A binding site that mixes nonpolar helix surfaces with charged loops poses two chemical problems at once: a partner must cover the greasy parts closely, and it must compensate any charge that it takes away from water. The site considered here lay on a bacterial PTS EIIA type-2 domain-containing protein, and the binder was a nanobody. All structures and effects below came from structure prediction, and no binding was measured.

Target sequence: MNARLSTLLAPELVTLYLRATTHEAALREAAEPLRTHPDVGGFEPFFEQVIERERLDSTYLGNSVALPHARTAHVKRVVLAVGRSAEGLHFENCEEPVHLLFVLGTPPSSPGDYLRVVSTLCKILASAENRAALLMAASAEAFIAAIAKAEEMLFPAGKN

Starting nanobody: DVQLQESGGGLVQAGGSLRLSCAASGSNLSTLPVGWWRQAPGKEREFVARIFLEIFPVLADSVKGRFTISIDSAENTLALQMNRLKPEDTAVYYCFAVDDEKYWGQGTQVTVSS

Residues are numbered sequentially along each chain, without an antibody numbering scheme. All mutations were in the nanobody, and each candidate was built on and compared with the reference, the best design up to that point.

## Candidate 1: R50I

In CDR2, R50 formed a salt bridge with target D57 and a hydrogen bond to the backbone of target Y60. Its replacement by isoleucine was predicted to weaken binding greatly, and the candidate could not be placed reliably on the target. An isoleucine side chain can make neither interaction, which suggested that this polar pairing anchored the complex.

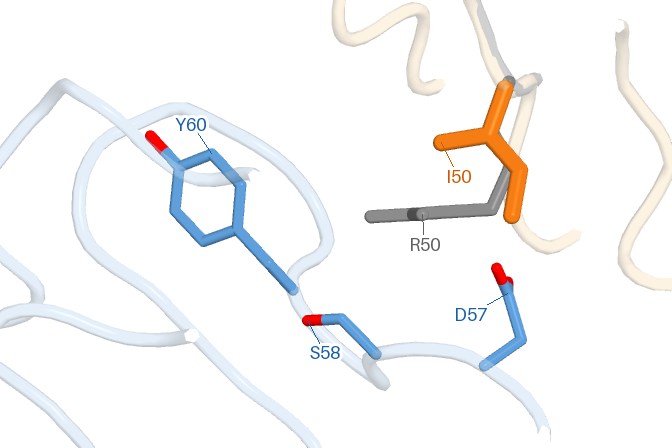
R50I is laid onto the reference pose near target D57, S58 and Y60, with the old side chain gray, the new one orange and target residues blue. Dashes in these pictures mark polar contacts in a single prediction; the description keeps to bonds found in a majority of the models.

## Candidate 2: D100F

D100F replaced a CDR3 aspartate that paired with target R71. Predicted binding was essentially unchanged. The phenylalanine lay against the same arginine, so either ring contact compensated for the lost salt bridge or the bridge had contributed little. The mutation was not kept.

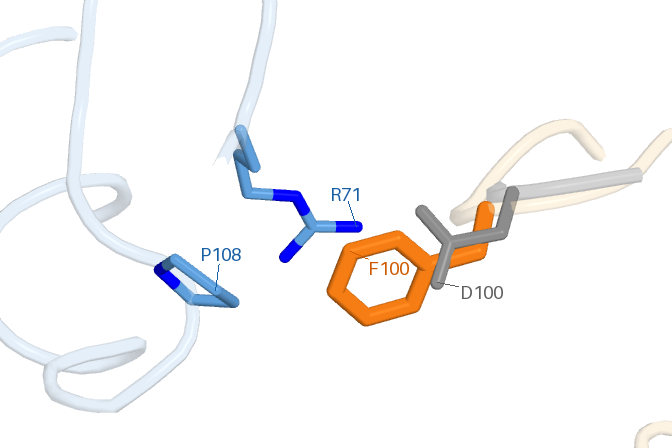
D100F is shown with target R71 and P108.

## Candidate 3: F52N

The ring of F52, in CDR2, rested against target L61 and V118. Substituting the small, polar asparagine made little difference to predicted binding, and the reference stayed. N52 only grazed target Y60 and L61, and binder L53 lost contact with target C122. Binder K102, however, gained a salt bridge with target D57, which may have offset these losses.

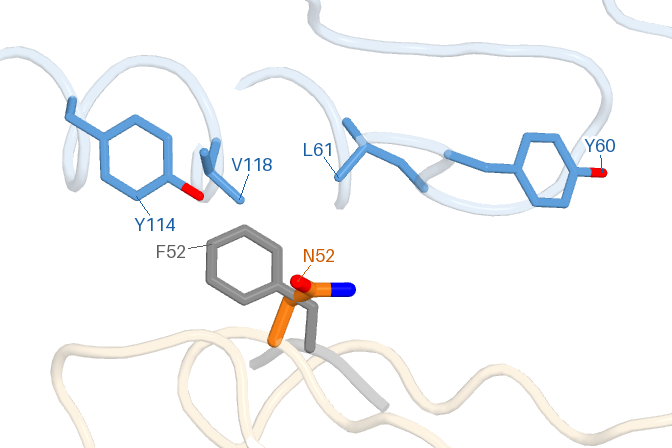
F52N is shown with target Y60, L61, Y114 and V118.

## Candidate 4: K102H

K102H changed a CDR3 lysine that lay against target L56. This candidate was a far poorer predicted binder, with no dependable binding geometry. Histidine is shorter and mostly neutral, so lysine's reach or charge may have mattered, although the L56 contact alone hardly explained so large an effect.

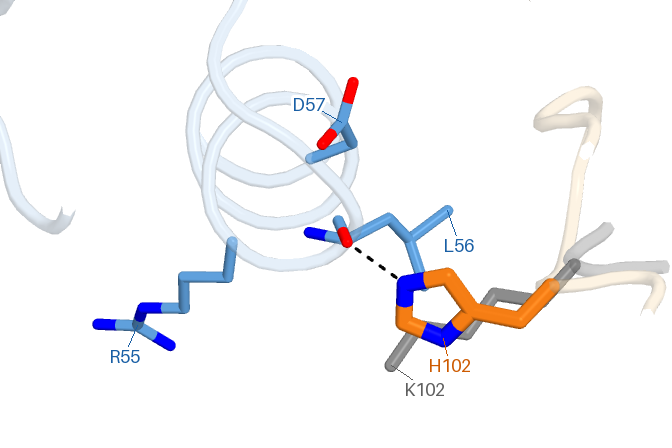
K102H is shown with target R55, L56 and D57.

## Candidate 5: I55L and D100E

Two conservative mutations were combined: I55L, at a CDR2 residue that brushed target C122, and D100E, at the partner of target R71. Together they left predicted binding about level, and neither was retained. L55 still only brushed C122 and E100 kept the salt bridge, consistent with nearly unchanged chemistry.

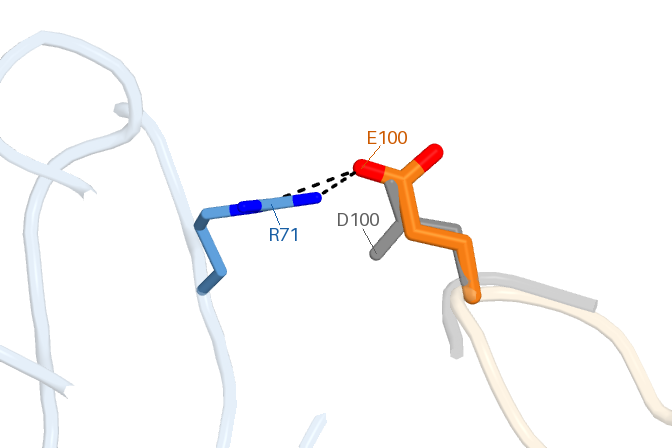
D100E is shown with target R71.

## Candidate 6: L53M and F56M

In CDR2, L53 contacted target V118 and C122, while F56 contacted target L61 and C122. Changing both to methionine was predicted to improve binding, and this candidate became the reference.

The earlier contacts remained, while M53 added target S119 and M56 added target A126. Binder I55 also settled against target K123, and binder V58 against target L61. Flexible, unbranched methionines plausibly followed the helix surface more closely, but the gain could not be assigned to either one.

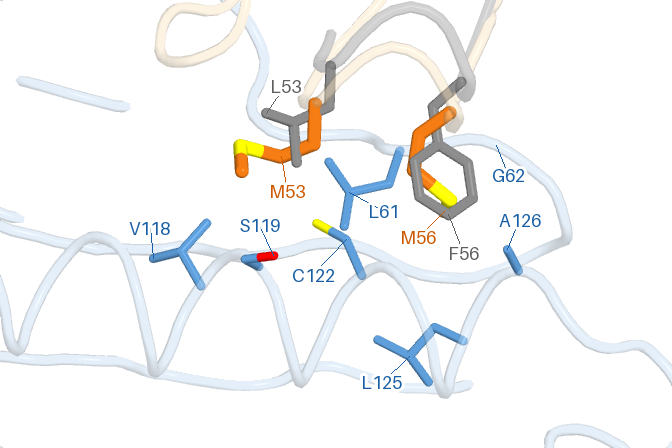
L53M and F56M are shown with target L61, G62, V118, S119, C122, L125 and A126.

## Candidate 7: F52W and I55E

F52W enlarged a ring that now touched target L61, V118 and C122, and I55E put a charge on a residue touching target C122 and K123. The pair had no appreciable effect on predicted binding and was set aside.

W52 reached target L67 and H69 but left C122, and E55 kept C122 without forming a salt bridge to K123. Binder M56 exchanged target C122 for L125. Contacts thus seemed to have been redistributed with no net benefit.

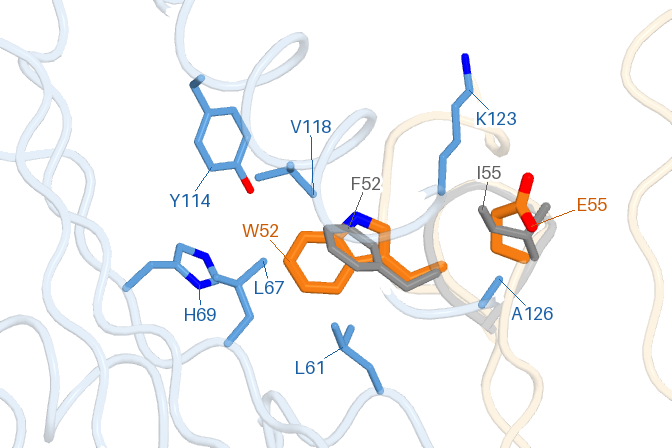
F52W and I55E are shown with target L61, L67, H69, Y114, V118, K123 and A126.

## Candidate 8: P57T

P57, in CDR2, made only glancing contact with target L61. Threonine at this position was predicted to strengthen binding greatly, giving a new reference.

T57 itself merely skimmed target L61 and G62, while binder M56 gained target L125 and binder I55 lost target C122. These small shifts did not account for the size of the gain. Proline restricts the backbone, and its removal may have let the loop seat more favorably.

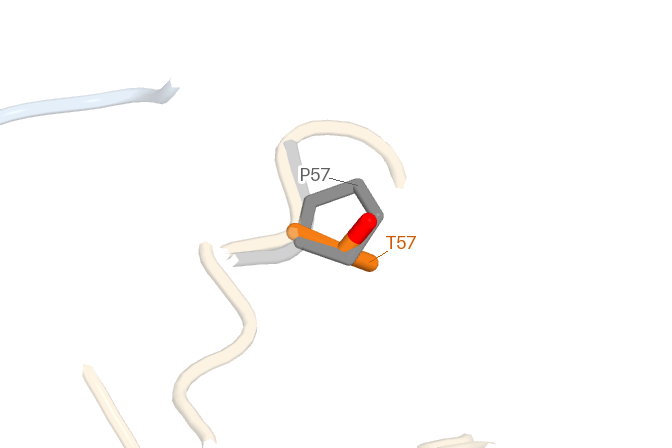
P57T is shown with no target residue close enough to be drawn.

## Candidate 9: V58I

V58I added one carbon to a CDR2 side chain lying against target Y60 and L61. The result was a poorer predicted binder. I58 kept both neighbors and also reached target G62, so no lost contact explained the decline. The extra bulk may have crowded the target loop.

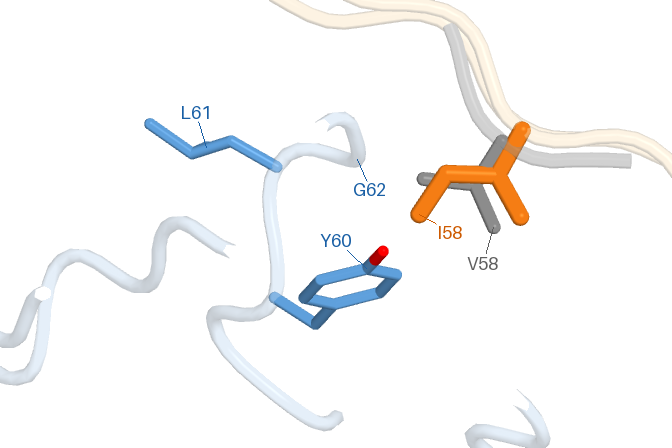
V58I is shown with target Y60, L61 and G62.

## Candidate 10: F96I and V98R

In CDR3, F96 lightly touched target D57, and V98 sat against target L56 and D57. Mutating them to isoleucine and arginine, respectively, was predicted to impair binding severely.

I96 made no persistent target contact. R98 formed a salt bridge with target D57 but lay near the like charge of target R53. Binder R50 lost its own bridge to D57, although binder D100 gained one with target R71. Competition for D57 and charge repulsion were plausible causes, but F96I may have contributed too.

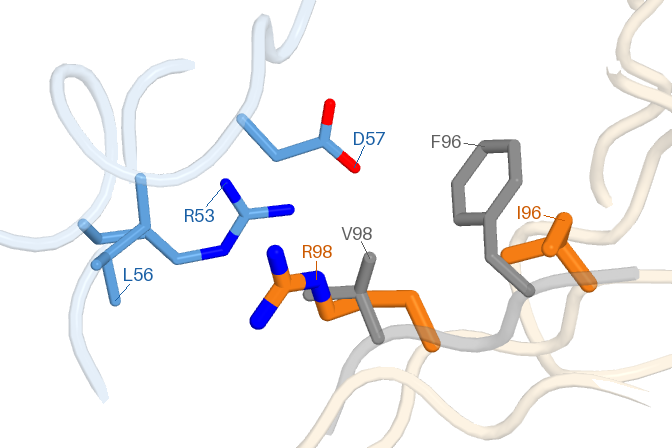
F96I and V98R are shown with target R53, L56 and D57.

## Candidate 11: R50H and V58M

R50H altered the arginine that bound target D57 and the Y60 backbone, and V58M lengthened the valine beside target Y60 and L61. Predicted binding weakened sharply, and no trustworthy pose emerged. The result echoed both R50I and V58I, so lost polar anchoring, crowding or both could have been responsible.

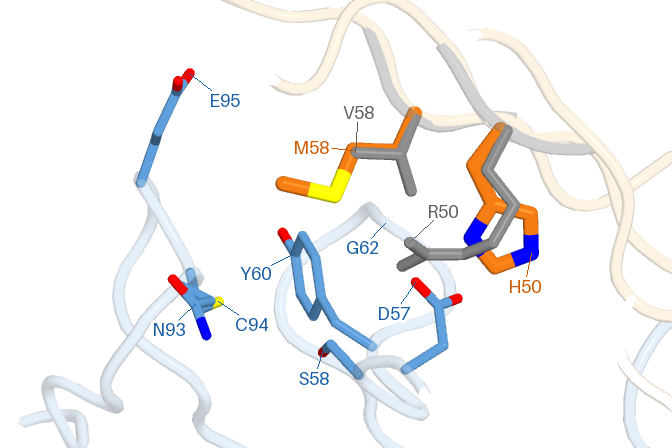
R50H and V58M are laid onto the reference pose near target D57, S58, Y60, G62, N93, C94 and E95.

## Candidate 12: F96L and D99L

Leucine replaced two CDR3 residues with marginal contacts, F96 near target D57 and D99 near target L56 and R71. The combination was predicted to weaken binding.

L96 remained at the fringe of D57, and L99 only grazed target R53 and L56. Binder K102 lost its salt bridge with target D57 and lay against L56 instead. The mutations may therefore have acted indirectly, by rearranging CDR3, though their effects could not be separated.

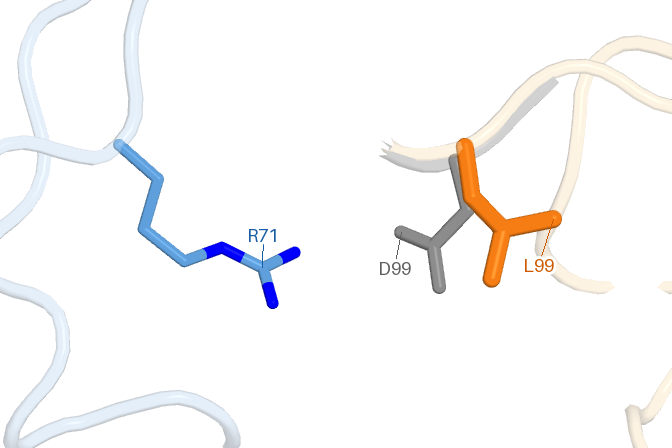
D99L is shown with target R71.

## Candidate 13: M56L

M56 spanned target L61, C122, L125 and A126. Exchanging it for leucine produced a much poorer predicted binder. L56 of the binder kept the other contacts but missed target L125, while binder F52 gained target L67. Hydrophobicity alone was apparently insufficient here, and methionine's length and flexibility probably mattered.

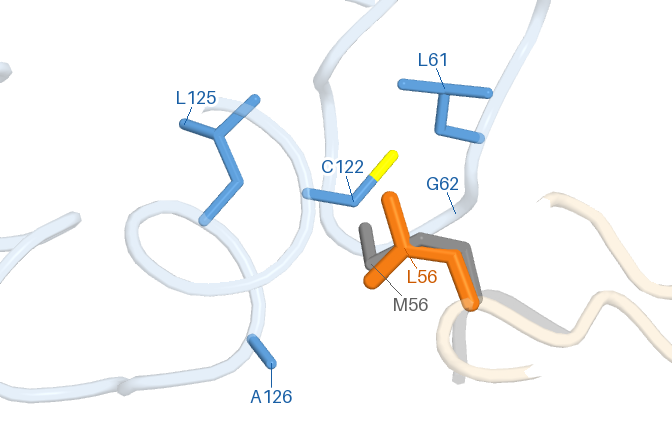
M56L is shown with target L61, G62, C122, L125 and A126.

## Candidate 14: T31I

In CDR1, T31 touched target L115. Isoleucine in its place neither improved nor impaired predicted binding noticeably, and was not adopted. I31 met the same leucine, and binder K102 gained contact with target L56. Added hydrophobicity seemed to offer little where it reached no new surface.

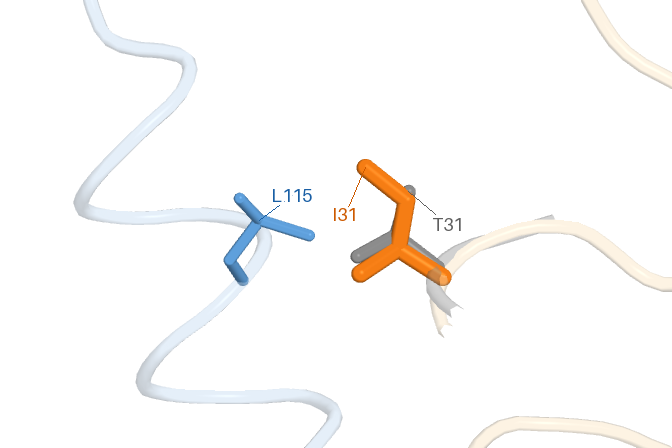
T31I is shown with target L115.

## Candidate 15: P33F

P33, also in CDR1, made only faint contact with target R53. Phenylalanine here was predicted to strengthen binding, and the mutation was kept.

F33 lay against target T59, L61 and H69. Binder R50, F52 and I55 also gained contacts with target S58, L67 and C122, respectively. The ring probably filled space that proline had left vacant.

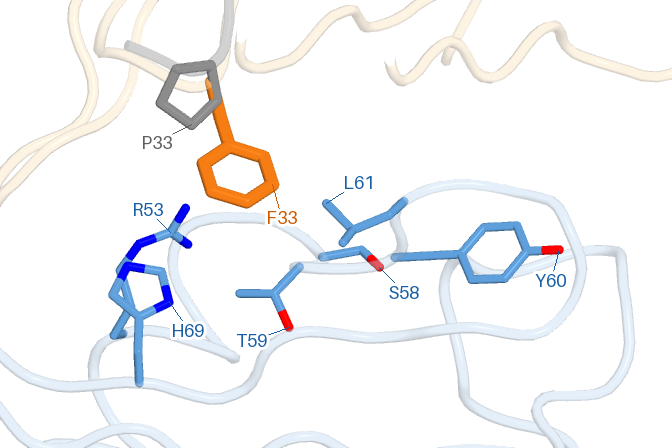
P33F is shown with target R53, S58, T59, Y60, L61 and H69.

## The final design and its site

The best design was candidate 15, which carried P33F, L53M, F56M and P57T. It was a far better predicted binder than the starting nanobody, and its interface was modelled with confidence.

Final nanobody: DVQLQESGGGLVQAGGSLRLSCAASGSNLSTLFVGWWRQAPGKEREFVARIFMEIMTVLADSVKGRFTISIDSAENTLALQMNRLKPEDTAVYYCFAVDDEKYWGQGTQVTVSS

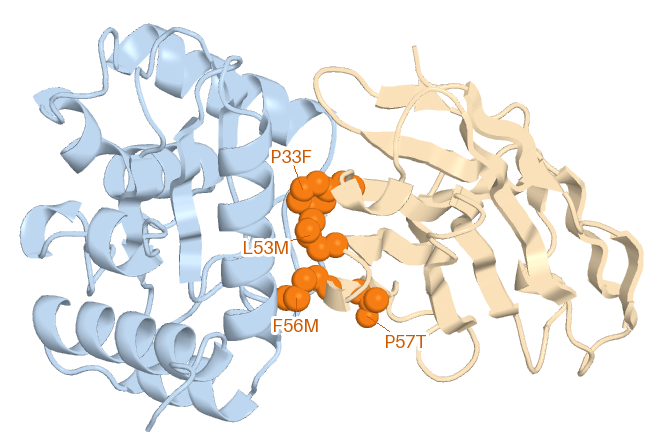
The final complex is shown with the target pale blue, the binder pale orange and the side chains that differ from the start as orange spheres.

The predictions favored a polar anchor beside closely fitted nonpolar contacts. Arginine at binder position 50 paired with target D57 and the Y60 backbone, while framework K64, never varied, paired with target E96. Methionines at binder positions 53 and 56 covered the target helix from V118 to A126, and an aromatic ring at 33 met target T59, L61 and H69. Threonine was preferred to proline at binder position 57, compact valine at 58, and lysine at 102. Binder positions 31, 52, 55 and 100 tolerated the substitutions tried.

The predictions argued against replacing binder R50 or K102, putting leucine at 56 and enlarging V58. Less certainly, since the mutations came in pairs, they also disfavored altering binder F96 or D99 and placing a positive charge at 98, close to target R53.